Client: The target is a PepSY domain-containing protein from Chryseobacterium: MITKEQALEIVKQYLQDRKREYISIDEKDEIYYQEQKMINYGKYEDKIRNIFVVTYYLEGYQEPIPQFVIVDAETGEVHCTYTKHGYAEEWEDDDEL

The starting nanobody, numbered sequentially rather than by an antibody scheme, is: QVQLVESGGGMVQPGGSLRLSCAASGFTFSSYLMSWVRRAPGKGPEWVSDIEADNGEKWYADSVKGRFTISRDNAKNTLYLQMNSLKPEDTALYYCARIVLTPEEVDEHWGQGTQVTVSS

Predicted complex (target, then binder):
């Protein structure tokens, strides 16, 4: 199992690789481990995995907008990023590279 | 325990309409934001619409704005999606979902989906 520190560094690299800007990212004390979660996106779709949730924030109108990066706790692979209204990965072709 | 069962899908011509229903059980339906998510053939999941528990505020993907209407009946534990002016690109498996997103908890429950096919 990876550590919370490793999960944070994985997500920072993941965001940098995709040129996703953010105003803040939660540190290890605010990174949460969750067990036995069904994965609904990507390689592990329909599999149950243990995960870390690493949250970063975009500037919002009245308050920061959270984005939830799902990291596999065993492999360190990023499964997806949940946004309030979908997955950040479904927009990558339009606004990344 | 949490159960979400979608219905109302089918085949329809472009420009047609369908109304999807989702029967919820095993949780306090009126307390949760509910969502519709769709999966087109060969593609990942695409969020369609949300409806809030508290104020009934509604949110739509740009691709369905003005054509789709989400609603809920808390007395019947039922979520609805009225789909009008359907297009071939709306062809997908449509899922009812209860999605909780906080830094402390990501908790998703999806139904099995109902197929919507829009073709001539």
């Amino acid at each position: 199992m990876i550590t919370k520190e490793q999960a944070l560094e994985i997500v920072k690299q993941y965001l940098q690789d995709r040129k996703r800007e953010y105003i803040s990212i939660d540190e290890k004390d605010e990174i949460y481990y969750q067990e036995q979660k069904m994965i609904n996106y990507g390689k592990y779709e329909d599999k149950i995995r243990n995960i870390f949730v690493v949250t970063y924030y975009l500037e919002g109108y009245q308050e920061p907008i959270p984005q939830f990066v799902i990291v596999d706790a065993e492999t360190g692979e990023v499964h997806c990023t949940y946004t309030k209204h979908g997955y950040a990965e479904e927009w990558e072709d339009d606004d990344e590279l | 325990q949490v159960q979400l069962v979608e219905s109302g899908g089918g085949m329809v011509q472009p420009g047609g309409s369908l109304r999807l229903s989702c029967a919820a059980s095993g949780f306090t339906f009126s307390s949760y934001l509910m969502s519709w998510v769709r999966r087109a053939p060969g593609k990942g999941p695409e969020w369609v619409s949300d409806i809030e528990a508290d104020n009934g505020e509604k949110w739509y993907a740009d691709s369905v704005k003005g054509r789709f209407t989400i609603s809920r009946d808390n007395a019947k534990n039922t979520l609805y999606l009225q789909m009008n002016s359907l297009k071939p690109e709306d062809t997908a498996l449509y899922y009812c979902a209860r999605i909780v997103l906080t830094p402390e908890e990501v908790d998703e429950h999806w139904g099995q989906g109902t197929q919507v096919t829009v073709s001539s």

Consultant: Every structure and binding effect we discuss is computed, not measured.

Client: The first mutant changes Glu104 to Trp and Asp107 to Glu in the binder's CDR3. Glu104 touches target Tyr32 and Gln34, and Asp107 forms a salt bridge with target Lys37. Is binding diminished?

Consultant: No, predicted binding is undiminished but no better, so the start remains our baseline. Trp104 keeps both contacts, while Glu107 loses the salt bridge, which may be dispensable.

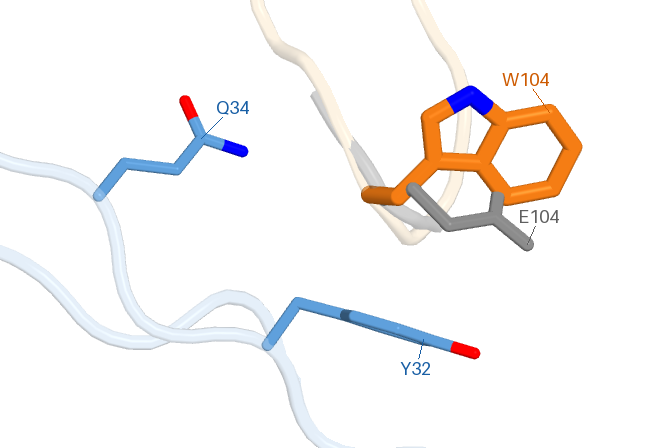
Glu104 to Trp beside target Tyr32 and Gln34, with the old side chain gray, the new one orange and target residues blue. The close-ups each come from a single predicted structure, whose polar contacts are dashed; only those that persist from model to model count as bonds in the text.

Client: Thr102 grazes target Phe68, and Glu104 rests on target Tyr32. What consequence do Thr102 to Ser and Glu104 to Arg have?

Consultant: Essentially none is predicted, and the baseline stays. Ser102 barely reaches the target and Arg104 still meets Tyr32, suggesting that position 104 tolerates either charge.

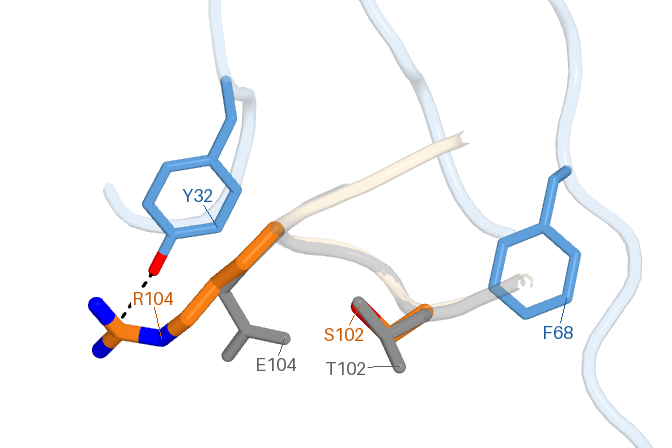
Glu104 to Arg and Thr102 to Ser, with target Tyr32 and Phe68.

Client: Leu101 lies against target Phe68 and Tyr82, while Glu108 hydrogen-bonds to target Asn40 and Tyr82. Do Leu101 to Gln and Glu108 to Leu impair binding?

Consultant: Yes, predicted binding is severely impaired, and no reliable bound arrangement emerges. Putting a polar group against aromatic rings could be costly, as could removing hydrogen bonds.

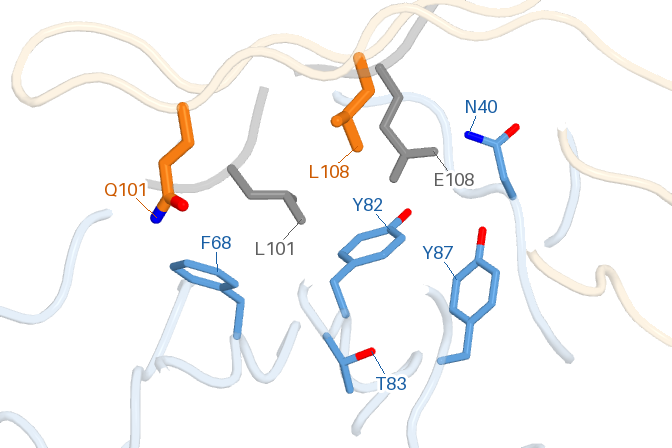
Glu108 to Leu and Leu101 to Gln, laid onto the baseline's pose near target Asn40, Phe68 and Tyr82.

Client: Val106 nestles against target Val53, Ile70 and Tyr82, sharing that tyrosine with binder Leu101. Should Leu101 to Tyr and Val106 to Leu go into affinity maturation?

Consultant: No, they seem to undermine modelled binding badly. The binder's placement is uncertain, but two larger side chains may overfill this hydrophobic patch.

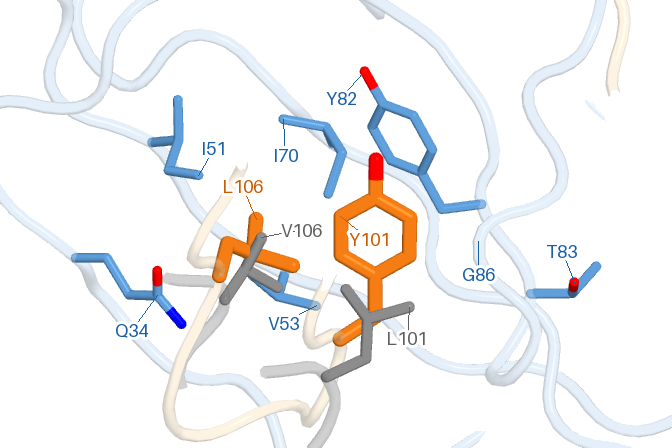
Val106 to Leu and Leu101 to Tyr, with target Val53, Ile70 and Tyr82.

Client: Next come Trp59 to Pro, Leu101 to Ile, Pro103 to Leu and Glu105 to Ala. On the target, CDR2's Trp59 touches His85, Leu101 and Pro103 share Phe68, and Glu105 skims Gln34. Is binding diminished?

Consultant: Yes, greatly, in the prediction. With four mutations and no dependable complex, the cause stays open.

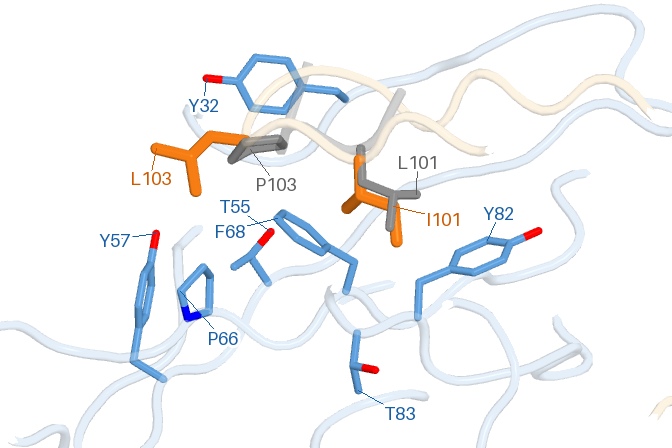
Pro103 to Leu and Leu101 to Ile, with target Tyr32, Phe68 and Tyr82.

Client: Pro103 sits on target Tyr32, Thr55 and Phe68, and Val106 on the hydrophobic patch. What follows from Pro103 to Ile and Val106 to Ile?

Consultant: Predicted binding becomes weaker, with no trustworthy placement. The loop may miss proline's rigidity or lack room for extra bulk.

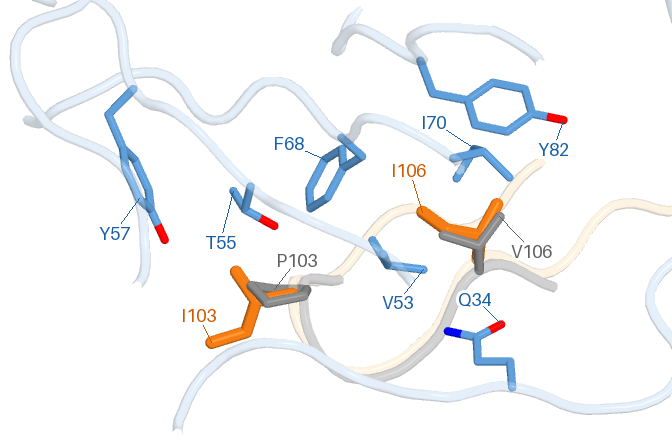
Val106 to Ile and Pro103 to Ile, with target Val53, Thr55, Phe68 and Ile70.

Client: Do Pro103 to Gln and Glu108 to Trp impair binding, given the proline's aromatic neighbours and the glutamate's bonds to target Asn40 and Tyr82?

Consultant: Yes, computed binding is impaired, and the new contacts are uncertain. Losing either the ring or the carboxylate could explain it.

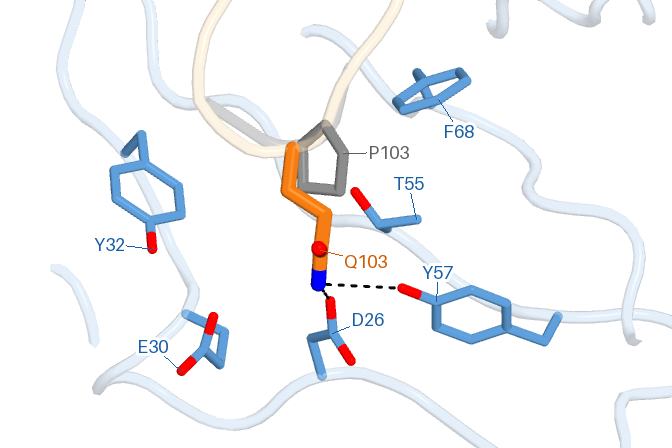
Pro103 to Gln, with target Tyr32, Thr55 and Phe68.

Client: In CDR2, Asp50 hydrogen-bonds to target His85. Should Asp50 to Ser go forward?

Consultant: It is optional, as predicted binding seems unaffected, and the baseline stays. Ser50 bonds to the backbone of His85, so a negative charge appears unnecessary here.

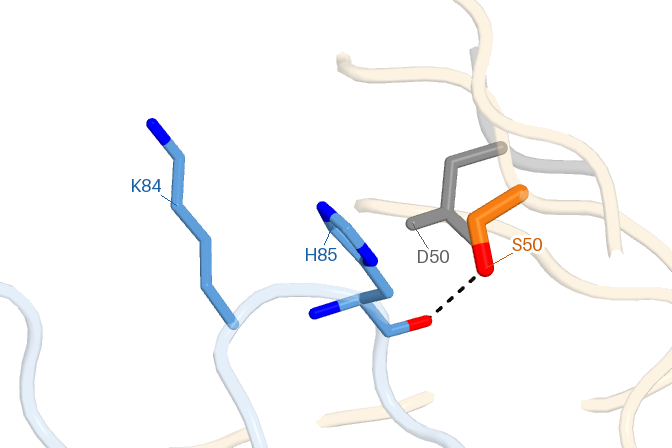
Asp50 to Ser, with target Lys84 and His85.

Client: Thr102 only brushes target Phe68. Is binding diminished in the Thr102 to Pro mutant?

Consultant: No, predicted binding is enhanced, and this becomes the baseline. Pro102 takes over target Tyr32 and Phe68 from binder Pro103, and framework Pro45 gains contact with target Trp91. The new ring may both stiffen the loop and suit the aromatic surface.

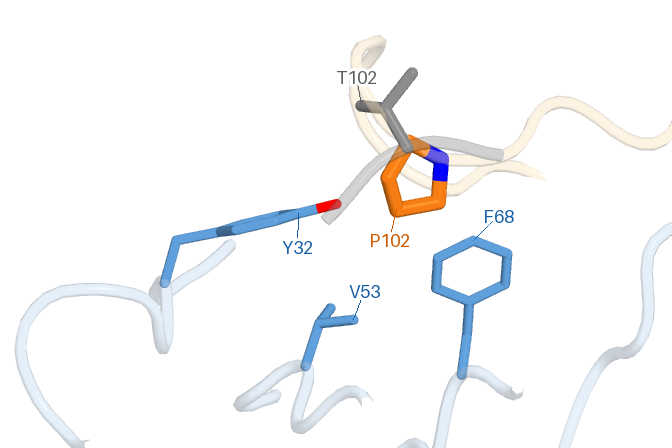
Thr102 to Pro, with target Tyr32, Val53 and Phe68.

Client: Glu108 now hydrogen-bonds to target Asn40, Tyr82 and Tyr87. What consequence does Glu108 to Asp have?

Consultant: Modelled binding is about unchanged, so it is not kept. The shorter acid loses Tyr87 but gains a salt bridge to target Lys37, plausibly an even trade.

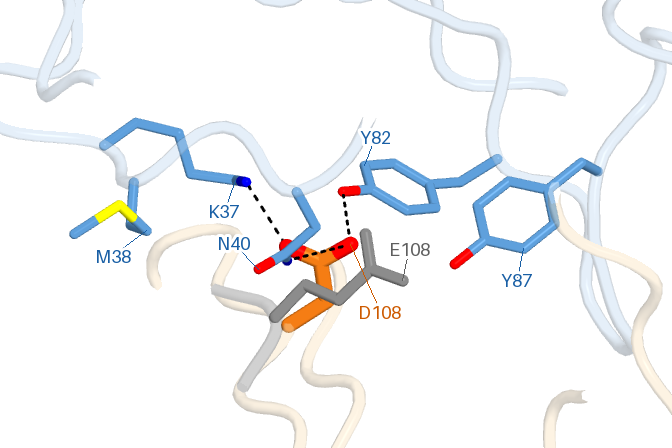
Glu108 to Asp, with target Lys37, Asn40, Tyr82 and Tyr87.

Client: Take Trp59 to Leu, Pro102 to Trp, Glu105 to Ser and Val106 to Asn. The old residues' target partners include His85, Phe68, Gln34 and Val53, respectively. Does this impair binding?

Consultant: Yes, predicted binding falls sharply, leaving no credible complex. Polar asparagine may suit the hydrophobic patch poorly, but any of the four could contribute.

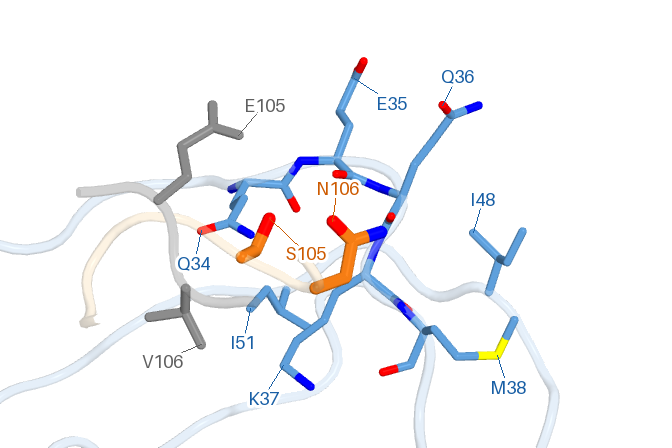
Val106 to Asn and Glu105 to Ser, laid onto the baseline's pose near target Gln34 and Lys37.

Client: Asp50 bonds to target His85, while Glu104 now has no lasting contact. Should Asp50 to Leu and Glu104 to Arg go into maturation?

Consultant: Yes, they seem to boost predicted binding greatly, giving a new baseline. Leu50 lies against His85, binder Trp59 gains a hydrogen bond to that histidine, and framework Trp47 reaches target Tyr82. Arg104 finds no steady partner, so nonpolar packing at 50 is a plausible reason, though this pair does not separate the two effects.

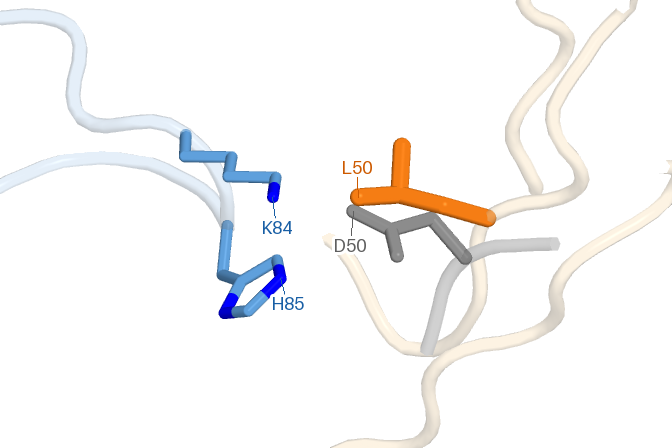
Asp50 to Leu, with target Lys84 and His85.

Client: Val106 contacts target Val53, Ile70 and Tyr82, with backbone bonds to Gln34 and Lys37. Is binding diminished by Val106 to Leu alone?

Consultant: Yes, it is predicted to diminish. Leu106 adds target Phe68 but loses the Lys37 bond, and binder Leu101 comes off Tyr82. The larger side chain probably crowds its neighbours.

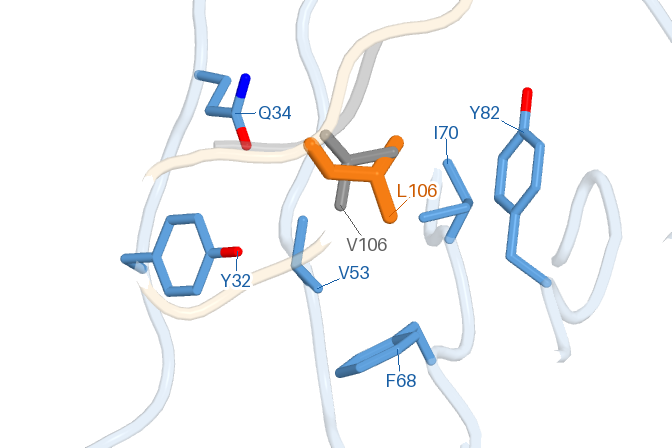
Val106 to Leu, with target Val53, Phe68, Ile70 and Tyr82.

Client: What about Lys58 to Ile, Pro102 to Thr, Arg104 to Pro and Glu108 to Asp? Lys58, in CDR2, and Arg104 lack steady contacts, Pro102 touches target Phe68, and Glu108 bonds to target Asn40, Tyr82 and Tyr87.

Consultant: Predicted binding becomes stronger, and all four enter the baseline. Pro104 rests on target Tyr32 and makes a backbone bond to target Gln34. Asp108 adds a bond to Asn40, and binder Glu52 pairs with target Lys84. Ile58 and Thr102 have no stable partners, and binder Val106 loses its backbone bonds. The loop may settle more favorably, but no single mutation can take credit.

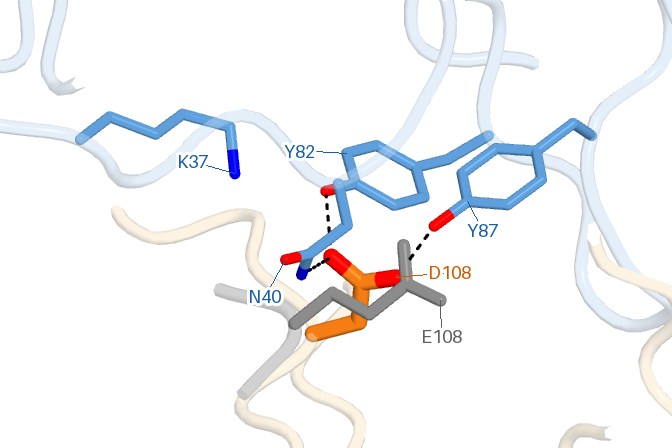
Glu108 to Asp, with target Asn40, Tyr82 and Tyr87.

Client: Asp108 hydrogen-bonds to target Asn40, Tyr82 and Tyr87. Does Asp108 to Asn impair binding?

Consultant: Yes, computed binding is severely impaired. Asn108 still touches Tyr82, but the hydrogen bonds vanish. Since the size hardly changes, the network seems to need the carboxylate.

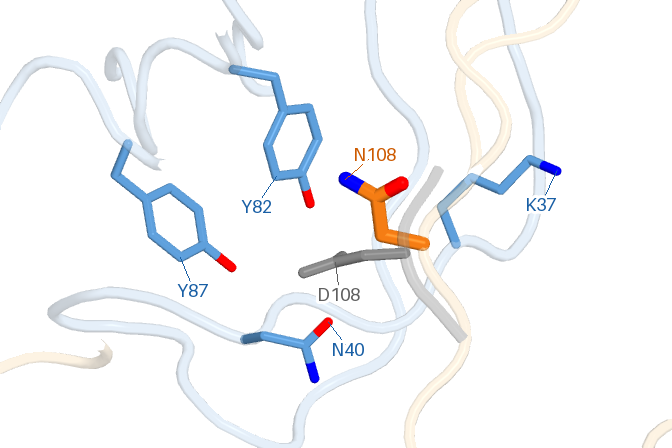
Asp108 to Asn, with target Lys37, Asn40, Tyr82 and Tyr87.

Client: Leu50 touches target His85, Leu101 and Val106 share target Phe68 and Tyr82, and Glu105 grazes target Gln34. Should Leu50 to Val, Leu101 to Asn, Glu105 to Asp and Val106 to Ile go forward?

Consultant: No, they seem to undermine predicted binding heavily. Val50 loses His85 and Asn101 retains only Phe68, while Ile106 keeps its partners. The lost packing probably outweighs Asp105's new salt bridge to target Lys37.

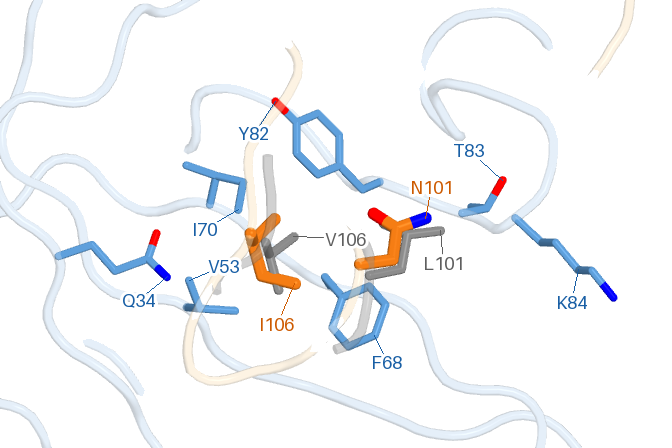
Val106 to Ile and Leu101 to Asn, with target Val53, Phe68 and Tyr82.

Client: Leu101 meets target Phe68, Tyr82 and Lys84, and Pro104 meets target Tyr32 and Gln34. Is binding diminished with Leu101 to Phe and Pro104 to Tyr?

Consultant: Yes, modelled binding is diminished. Phe101 trades Lys84 for target Thr83, Tyr104 loses the Gln34 bond, and binder Leu50 and Pro103 lose packing. The bulky rings may displace other contacts.

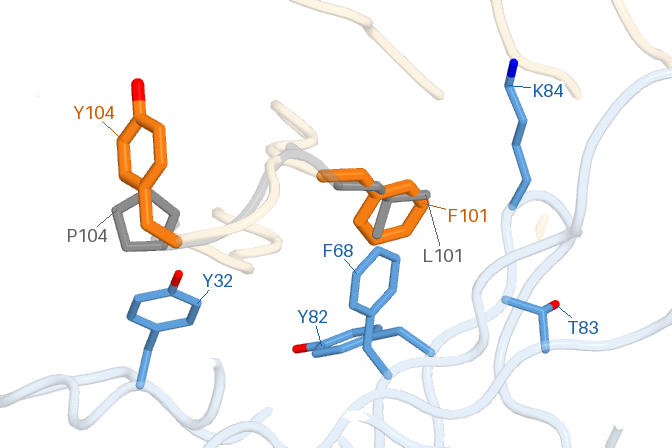
Leu101 to Phe and Pro104 to Tyr, with target Tyr32, Phe68, Tyr82 and Thr83.

Client: Leu50 leans on target His85. What consequence does Leu50 to Glu have?

Consultant: Predicted binding becomes much weaker. Glu50 hydrogen-bonds to His85, but binder Glu52 loses its salt bridge to target Lys84. Holding a charge here probably costs more than the hydrogen bond repays.

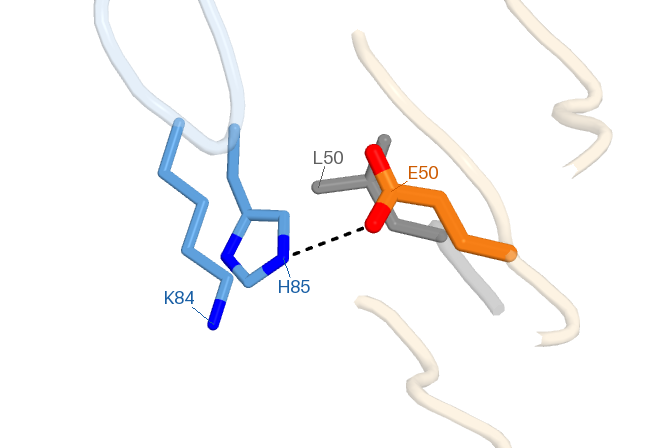
Leu50 to Glu, with target Lys84 and His85.

Client: Which design is best overall?

Consultant: The current baseline, predicted to bind far better than the start, with a confidently modelled interface. It carries Asp50 to Leu, Lys58 to Ile, Glu104 to Pro and Glu108 to Asp: QVQLVESGGGMVQPGGSLRLSCAASGFTFSSYLMSWVRRAPGKGPEWVSLIEADNGEIWYADSVKGRFTISRDNAKNTLYLQMNSLKPEDTALYYCARIVLTPPEVDDHWGQGTQVTVSS

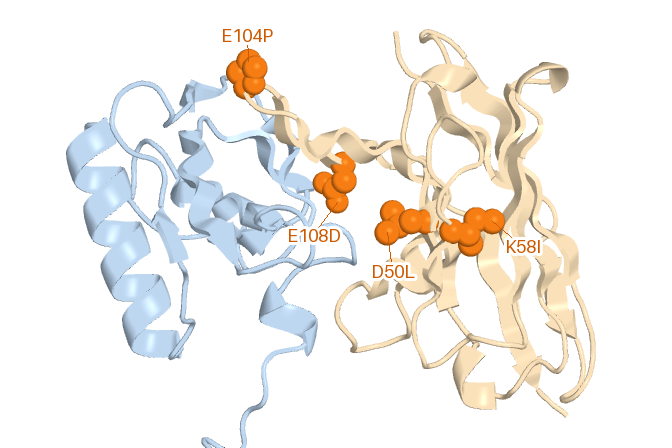
The final complex, with the target pale blue, the binder pale orange and side chains that differ from the start as orange spheres.

Client: What does this target want from a binder?

Consultant: The predictions favor closely fitting aliphatic side chains on the target's strands, with binder Leu101 and Val106 covering the patch around target Val53, Phe68 and Tyr82. Binder Pro103 and Pro104 suit target Tyr32, although 104 tolerates variety. Position 108 favors Asp or Glu, facing target Asn40, Tyr82 and Tyr87. Around target His85, the preference is for nonpolar binder Leu50, alongside Trp47 and Trp59.

The predictions argue against Glu at 50, Leu at 106 and a neutral residue at 108. Replacing Leu101 or Pro103 also looks risky, though that evidence comes only from combined mutations.